Substitutions in a minibinder against an actinomycete DUF1934 domain-containing protein

Target sequence: MSATTRASLALTASTSLAPNAALEVVKGATARVKGGGSDVLFSGIQTLGAAFYVEREADGRLELSLNSGKRIIEICTFPATVTEKDGTTQLKVGGLTHYKTSQPTALGFIPVGPKSINGLGMYKRFLDEVSVALKSADGNARVAIEESA

Starting binder, 68 residues: HLNVEYVKAKFKDPKYKKPYDEFVVFANRELDKAGVDWDNITEEEFAAIIHRILYDFLAEYYPEWLNQ

Here is the predicted structure of the unmutated complex.
């Protein structure tokens, strides 16, 4: 499976939440998904202390990033957007707009395995967390997490 | 038995390039045998697999690095 296909993974949802409330769900997820506490690093760029950030917000759109601890390395970026359709809010989170590939690192520094998208696992966890939070806030939300390419 | 910080220090020391290179070959073989799903493996799963592979490598080839 190509990196382009894997990078296209995105959440789409239809919800009765207002557009700003749907974006607040996405922002809340940034606080709940953190890198592991293990000193063994994974997927090349390590996720110890890694976190999601809202870099910009305007016009029904968030620009989000996943960064290494202390924000030294930007791992990947993706948008979240909302629109209204017939009284419902359409939310999209992802796919990745900037990303890199590298080998996983054993013990935090020894490259092993094939190249993969840096931070893909954490990105998937982020999408899952948004799905959970959205359904908790709106029990009738319809959510899909799919690759489009 | 396995002091990860001791081993990391060894692998960072240029004097131990040979064991380092051997570990890379060994680890790649063992990861292939384990059939790792690179798209879905978690940090915790990867750390656990690496810890096991490191122990097996040292027990076979550098047992003197154990019990440090």
């Amino acid at each position: 499976m190509s990196a382009t296909t894997r990078a296209s993974l995105a959440l789409t949802a239809s919800t009765s939440l207002a557009p700003n409330a749907a974006l607040e769900v996405v922002k809340g997820a940034t606080a709940r998904v953190k890198g592991g506490g293990s000193d063994v690093l994974f997927s090349g760029i390590q996720t110890l202390g890694a976190a999601f950030y809202v870099e910009r917000e305007a016009d029904g759109r968030l620009e989000l990033s996943l960064n290494s601890g202390k924000r030294i390395i930007e791992i990947c970026t993706f948008p979240a957007t909302v629109t209204e359709k017939d009284g419902t809010t359409q939310l999209k989170v992802g796919g990745l707009t900037h990303y890199k590939t590298s080998q996983p690192t054993a013990l935090g520094f020894i490259p092993v395995g094939p190249k993969s998208i840096n931070g893909l696992g954490m990105y998937k966890r982020f999408l899952d967390e948004v799905s959970v939070a959205l359904k908790s806030a709106d029990g009738n939300a319809r959510v899909a997490i799919e690759e489009s390419a | 038995h396995l002091n990860v910080e001791y081993v990391k220090a060894k692998f960072k020391d240029p004097k131990y390039k040979k064991p380092y290179d051997e570990f890379v070959v060994f680890a790649n073989r063992e990861l292939d045998k384990a059939g790792v799903d690179w798209d879905n493996i978690t940090e915790e799963e990867f750390a656990a697999i690496i810890h096991r592979i490191l122990y097996d490598f040292l027990a076979e080839y550098y047992p003197e690095w154990l019990n440090q």

The site is mostly loops. Target residues P104 to P114 form a largely hydrophobic stretch, with F42 and the helical L120 and K124 also within the binder's reach. Binder helix 1 (K8, F11, K12) covers target L107, F109 and I110, while helix 2 (Y20, F23, N28, L31) follows I110, V112 and G113. The binder loop from W38 to I41 touches target P104, G113, P114, R6, K124 and F42. Helix 3 (E43, F46, I50, L54) meets target F42, T47, P104 to L107 and V112.

All structures and outcomes here are model predictions, and experiments might show something different. Each candidate is made from, and compared with, the best design so far, called the incumbent.

1. F23→M with E43→D comes out behind in the prediction. In helix 2, M23 still rests on target I110. In helix 3, the shorter D43 loses glutamate's hydrogen bond to target T47 and only grazes F42. Binder F11 also leaves target L107, and new hydrogen bonds to the target backbone evidently don't compensate. Either substitution could be responsible.

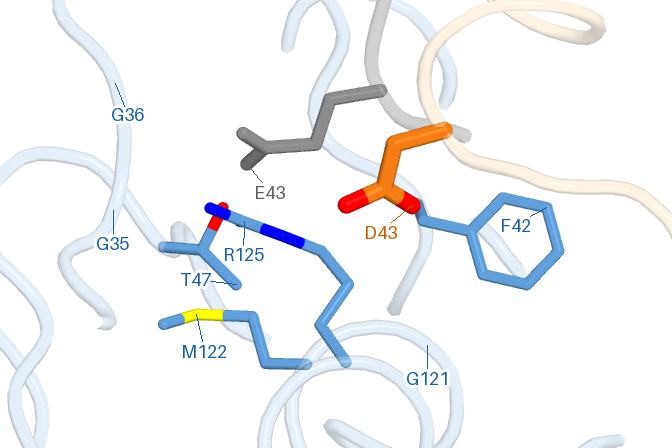
E43→D near target F42 and T47, with the old side chain gray, the new one orange and target residues blue. Throughout, dashed lines are the polar contacts of just the one model drawn; the discussion ignores those that don't recur across predictions.

2. L31→F with E43→A ranks about level. The ring at 31, in helix 2, takes over leucine's contact with target V112. A43 gives up target F42 and T47 but forms a backbone hydrogen bond with target S38. The T47 bond therefore looks dispensable, and its loss alone probably doesn't explain candidate 1.

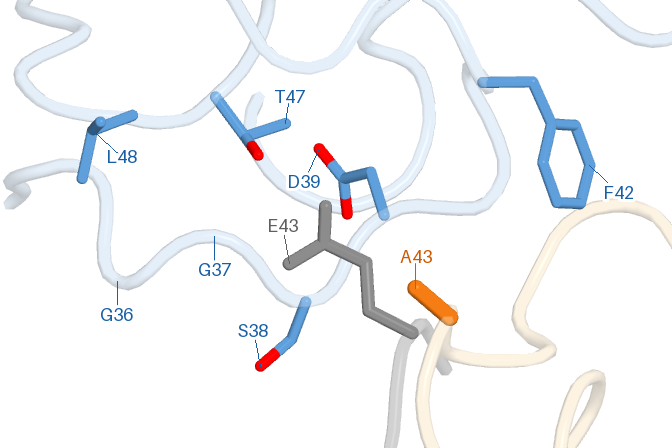
E43→A with target S38, F42 and T47.

3. W38→Y with F46→W leaves the prediction essentially unchanged. In the loop, Y38 keeps tryptophan's contacts with target P104, G113 and P114. W46 trades target F42 and A106 for L41 and a hydrogen bond to the T105 backbone, which an indole NH can donate and phenylalanine's ring cannot. The pair brings no net gain.

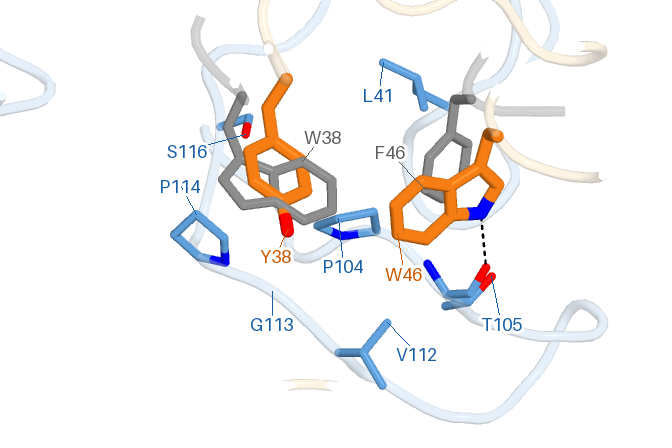
F46→W and W38→Y with target L41, P104, T105, G113 and P114.

4. Y20→R is computed to be neutral. This helix 2 position touches target I110 before and after, presumably now through arginine's aliphatic stem. Elsewhere, binder D39 gains a salt bridge with target K124, while its packing on target R6 and the loop's hydrogen bonds to K124 disappear.

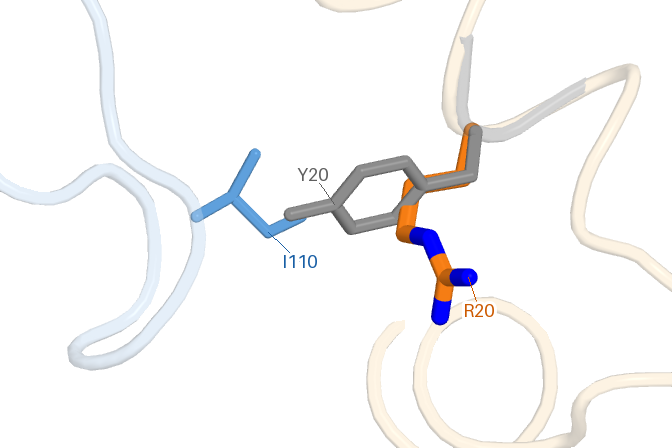
Y20→R beside target I110.

5. With F46→W and I50→V, the ranking hardly moves. W46 again exchanges target F42 for L41 and the T105 backbone bond. One turn along helix 3, V50 still reaches target A106 and L107, so a slightly smaller branched side chain seems adequate, at least next to tryptophan.

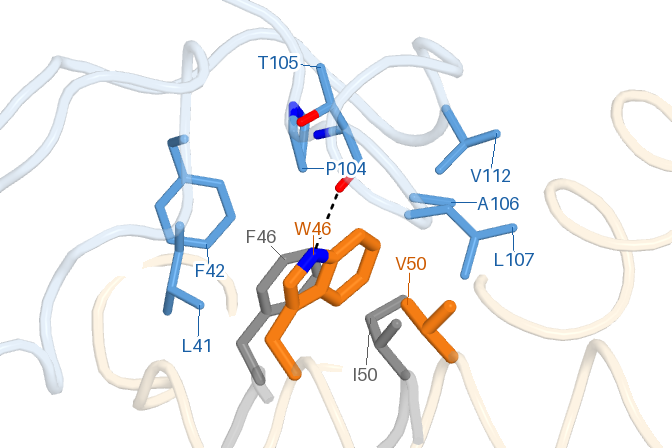
F46→W and I50→V with target L41, F42, T105, A106 and L107.

6. K8→R comes out even. Both long side chains lie from helix 1 across target L107 and F109, and arginine adds a hydrogen bond to the L107 backbone. Binder I50 loses its contact with L107, which may offset that addition.

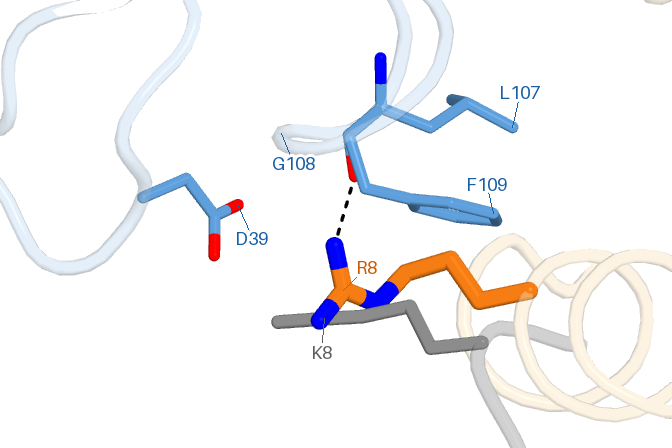
K8→R with target L107, G108 and F109.

7. D13→N makes no appreciable difference to the prediction. Neither side chain at this loop position has a steady target contact, so removing the charge probably changes little that the target can sense.

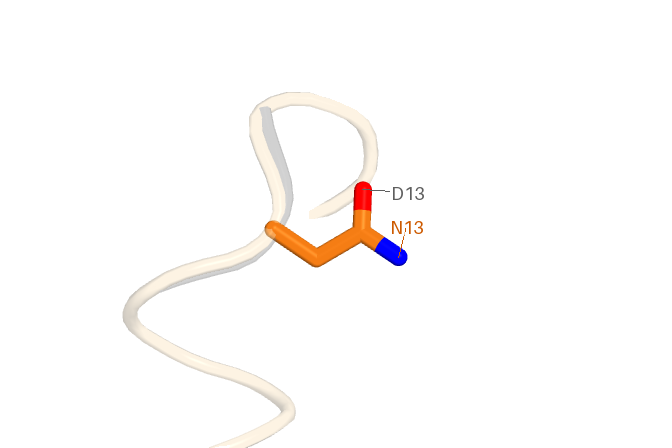
D13→N, with no target residue close enough to be drawn.

8. N40→W ranks alongside the incumbent. Asparagine in this loop hydrogen-bonds to target K124, whereas tryptophan spreads over target R6, L9, L120 and K124. The neighboring binder D39 loses its backbone bond to K124. The added packing may simply balance the lost polar interactions.

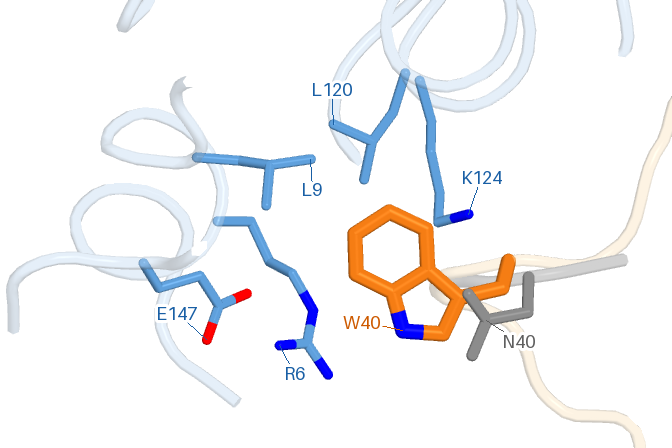
N40→W against target R6, L9, L120 and K124.

9. E43→P is computed to be neither favorable nor unfavorable. Proline gives up target F42 and T47 and merely brushes G37 and L41, while binder F46 also loses target F42. Position 43 lies at the start of helix 3, where proline is usually easy to accommodate. Again, glutamate appears optional.

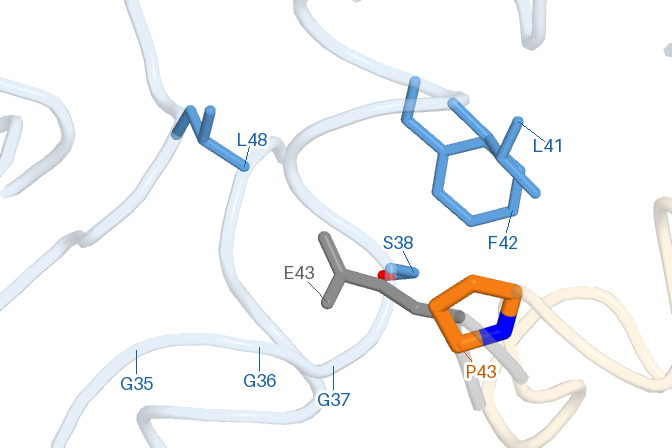
E43→P near target G37, L41 and F42.

10. I41→M with I50→A falls far behind in the prediction. In the incumbent, loop residue I41 sits on target F42, and I50 covers target A106 and L107. The candidate has no reliably predicted binding arrangement, so its contacts can't be read. Alanine may leave a gap that valine could still fill, but the methionine could also contribute.

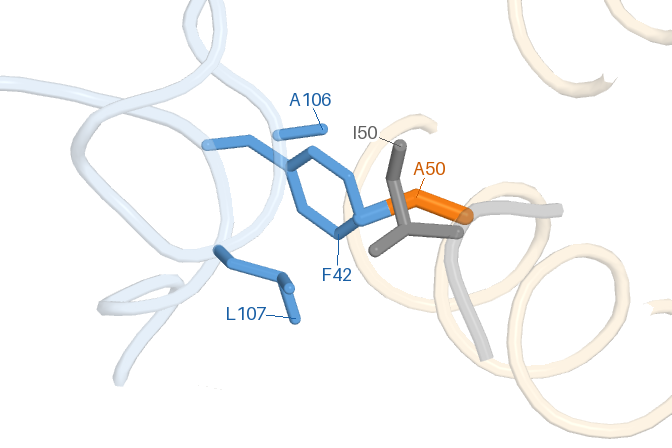
I50→A with target F42, A106 and L107.

11. D39→V ranks much the same. The binder's aspartate has a salt bridge with target R6 and a backbone hydrogen bond to K124. Valine replaces these with packing on target R6, L120 and K124. This edge of the site seems to accept either a charged partner or a nonpolar one.

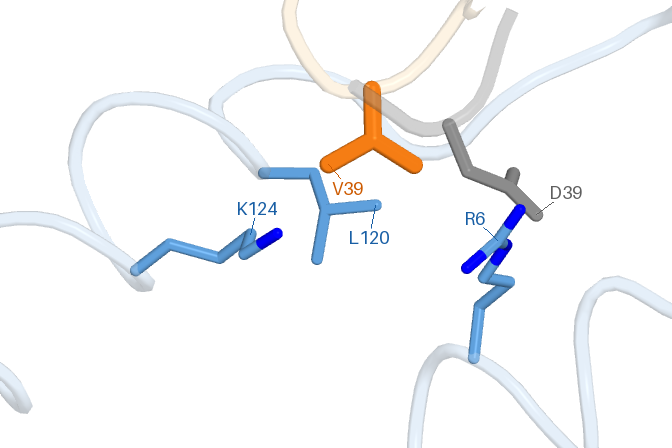
D39→V with target R6, L120 and K124.

12. Y20→V with V24→M yields no clear predicted change. In helix 2, V20 keeps the contact with target I110, and M24 settles onto I110 and P111, which valine only skims. Binder K8 loses target F109. Filling out this part of the interface brings no evident reward.

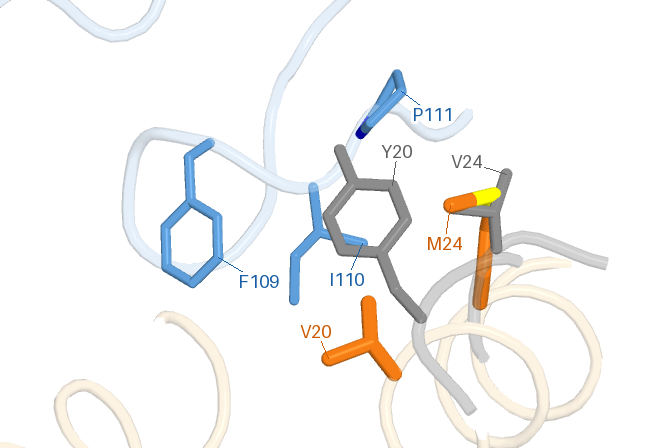
Y20→V and V24→M with target F109, I110 and P111.

13. V24→Y with F46→M is computed to be unfavorable. Y24 makes a firmer contact with target P111 than valine does, but M46 keeps only target F42, abandoning P104, T105, A106 and V112. That retreat is a plausible cause, though the bulky tyrosine is not tested separately.

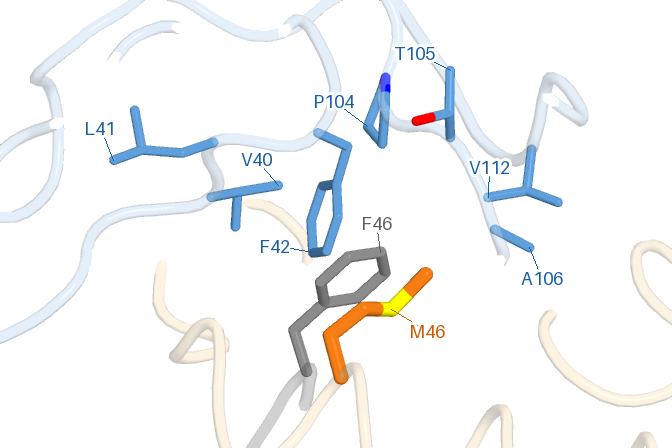
F46→M with target F42, P104, T105, A106 and V112.

14. K8→Y ties, roughly, with the incumbent. Tyrosine retains target F109 but not L107, which binder I50 also leaves. Binder Y20 picks up F109. With lysine, arginine and tyrosine ranking alike, position 8 appears to need no particular charge.

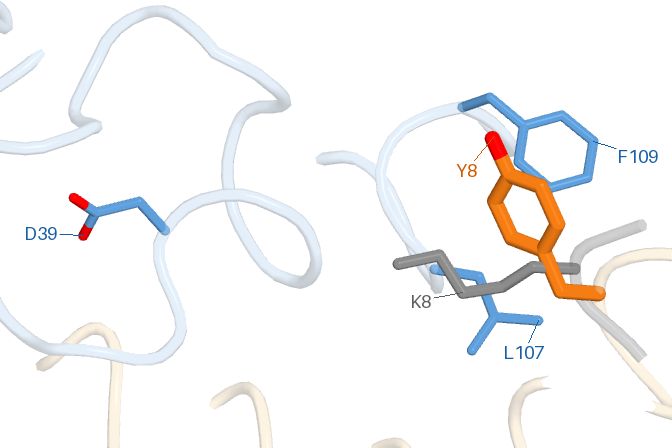
K8→Y near target L107 and F109.

15. I41→M with A47→Y comes out about even in the prediction. M41 packs against target F42 as isoleucine does, and Y47 reaches from helix 3 to target V40, where alanine has no steady contact. Methionine's acceptability here points toward I50→A as the trouble in candidate 10, although Y47 could be masking a cost.

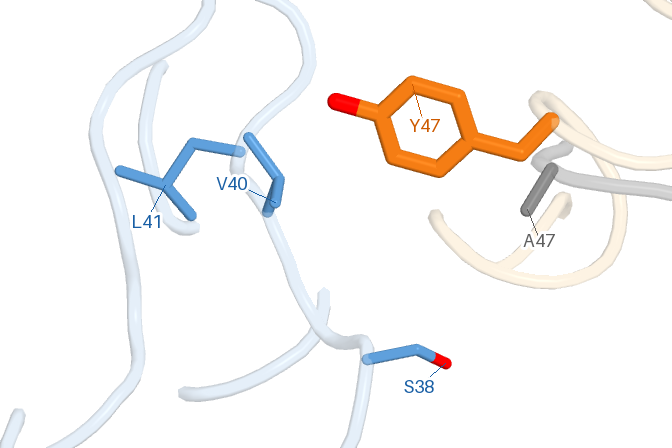
A47→Y near target S38, V40 and L41.

16. Y20→K comes out ahead in the prediction and becomes the incumbent. Lysine, like tyrosine, lies against target I110. Binder D39 gains a salt bridge with target K124, while its packing on R6 and the loop's hydrogen bonds to K124 are lost. Arginine produces these same shifts without a gain in candidate 4, so the contacts don't explain lysine's advantage.

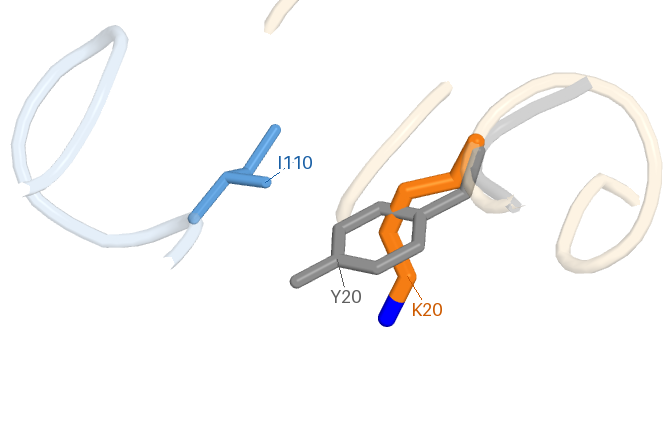
Y20→K beside target I110.

17. W38→Y with F46→L, made on the K20 design, ranks better, and both substitutions are carried forward. Y38 keeps target P104 and P114, releases G113 and gains F42. L46 keeps target P104 and also gains F42, while leaving T105, A106 and V112. Binder A27 now meets target V112, and F11 loses F109. The smaller pair may fit more snugly around target F42 and P104. Since Y38 is neutral alongside W46 on the earlier background, neither substitution can take sole credit.

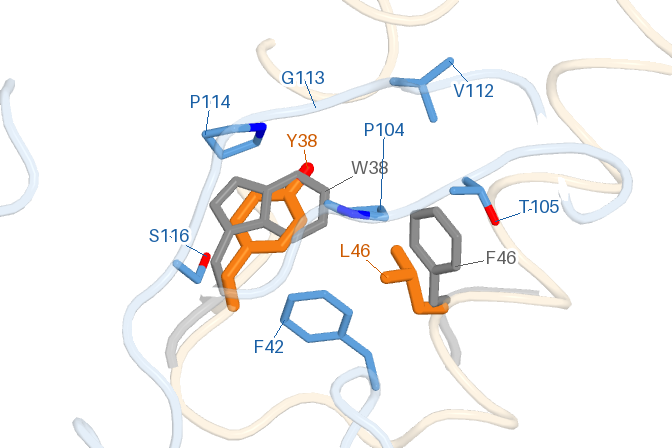
W38→Y and F46→L with target F42, P104, V112 and P114.

18. L46→Y with L54→M ranks far worse, leaving the incumbent in place. Y46 keeps target F42 and P104 and adds L41 and T105, including a hydrogen bond to the T105 backbone. Farther along helix 3, M54 keeps leucine's contact with target L107. However, binder F11 shifts from target L107 to F109, K20 loses I110, and A27 loses V112. The larger ring may push the binder off this hydrophobic stretch, though M54 could share the blame.

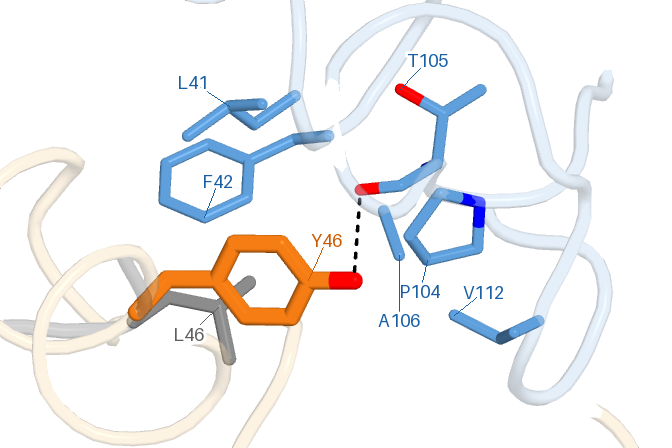
L46→Y with target L41, F42, P104 and T105.

The best design overall is candidate 17, carrying Y20→K, W38→Y and F46→L. It ranks far better than the starting binder, and its interface is predicted with confidence.

Final sequence: HLNVEYVKAKFKDPKYKKPKDEFVVFANRELDKAGVDYDNITEEELAAIIHRILYDFLAEYYPEWLNQ

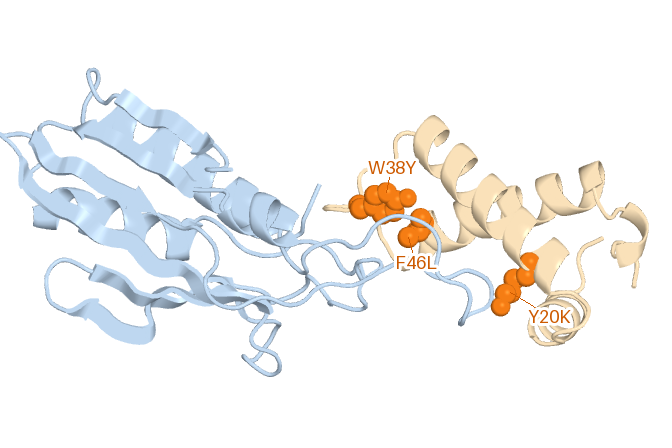
The whole final complex, with the target pale blue, the binder pale orange and the side chains that differ from the start as orange spheres.

The predictions favor a binder that covers the target's hydrophobic loop with nonpolar surface. In the final design, binder F11, F23, I50 and L54 cover target A106, L107 and I110, while A27 and L31 meet V112. The stems of binder K8, K12 and K20 can supply similar packing on target L107, F109 and I110. At position 20, lysine is preferred over tyrosine and arginine, for reasons that remain unclear.

Around target F42 and P104, the favored combination is tyrosine at binder 38, a hydrophobic residue at 41 and leucine at 46. Every confidently modelled design that holds or improves its rank keeps position 46 on target P104. Polar contacts complete the final interface: binder N28 bonds to the target G113 backbone, binder D39 pairs with target K124, and the backbones of binder I41 and E43 bond to those of target F42 and V40. The side chains at binder 8, 13, 39 and 40 appear tolerant on the starting background, as does 43 toward proline or alanine.

The predictions argue against shrinking binder 50 to alanine, and against methionine or tyrosine at 46. They also caution against combining M23 with D43, and offer no support for M54. All of these warnings come from paired substitutions, so individual blame is uncertain. Extra bulk or an extra hydrogen bond is often neutral here, and the predictions favor preserving the fit along the hydrophobic loop over simply adding contacts.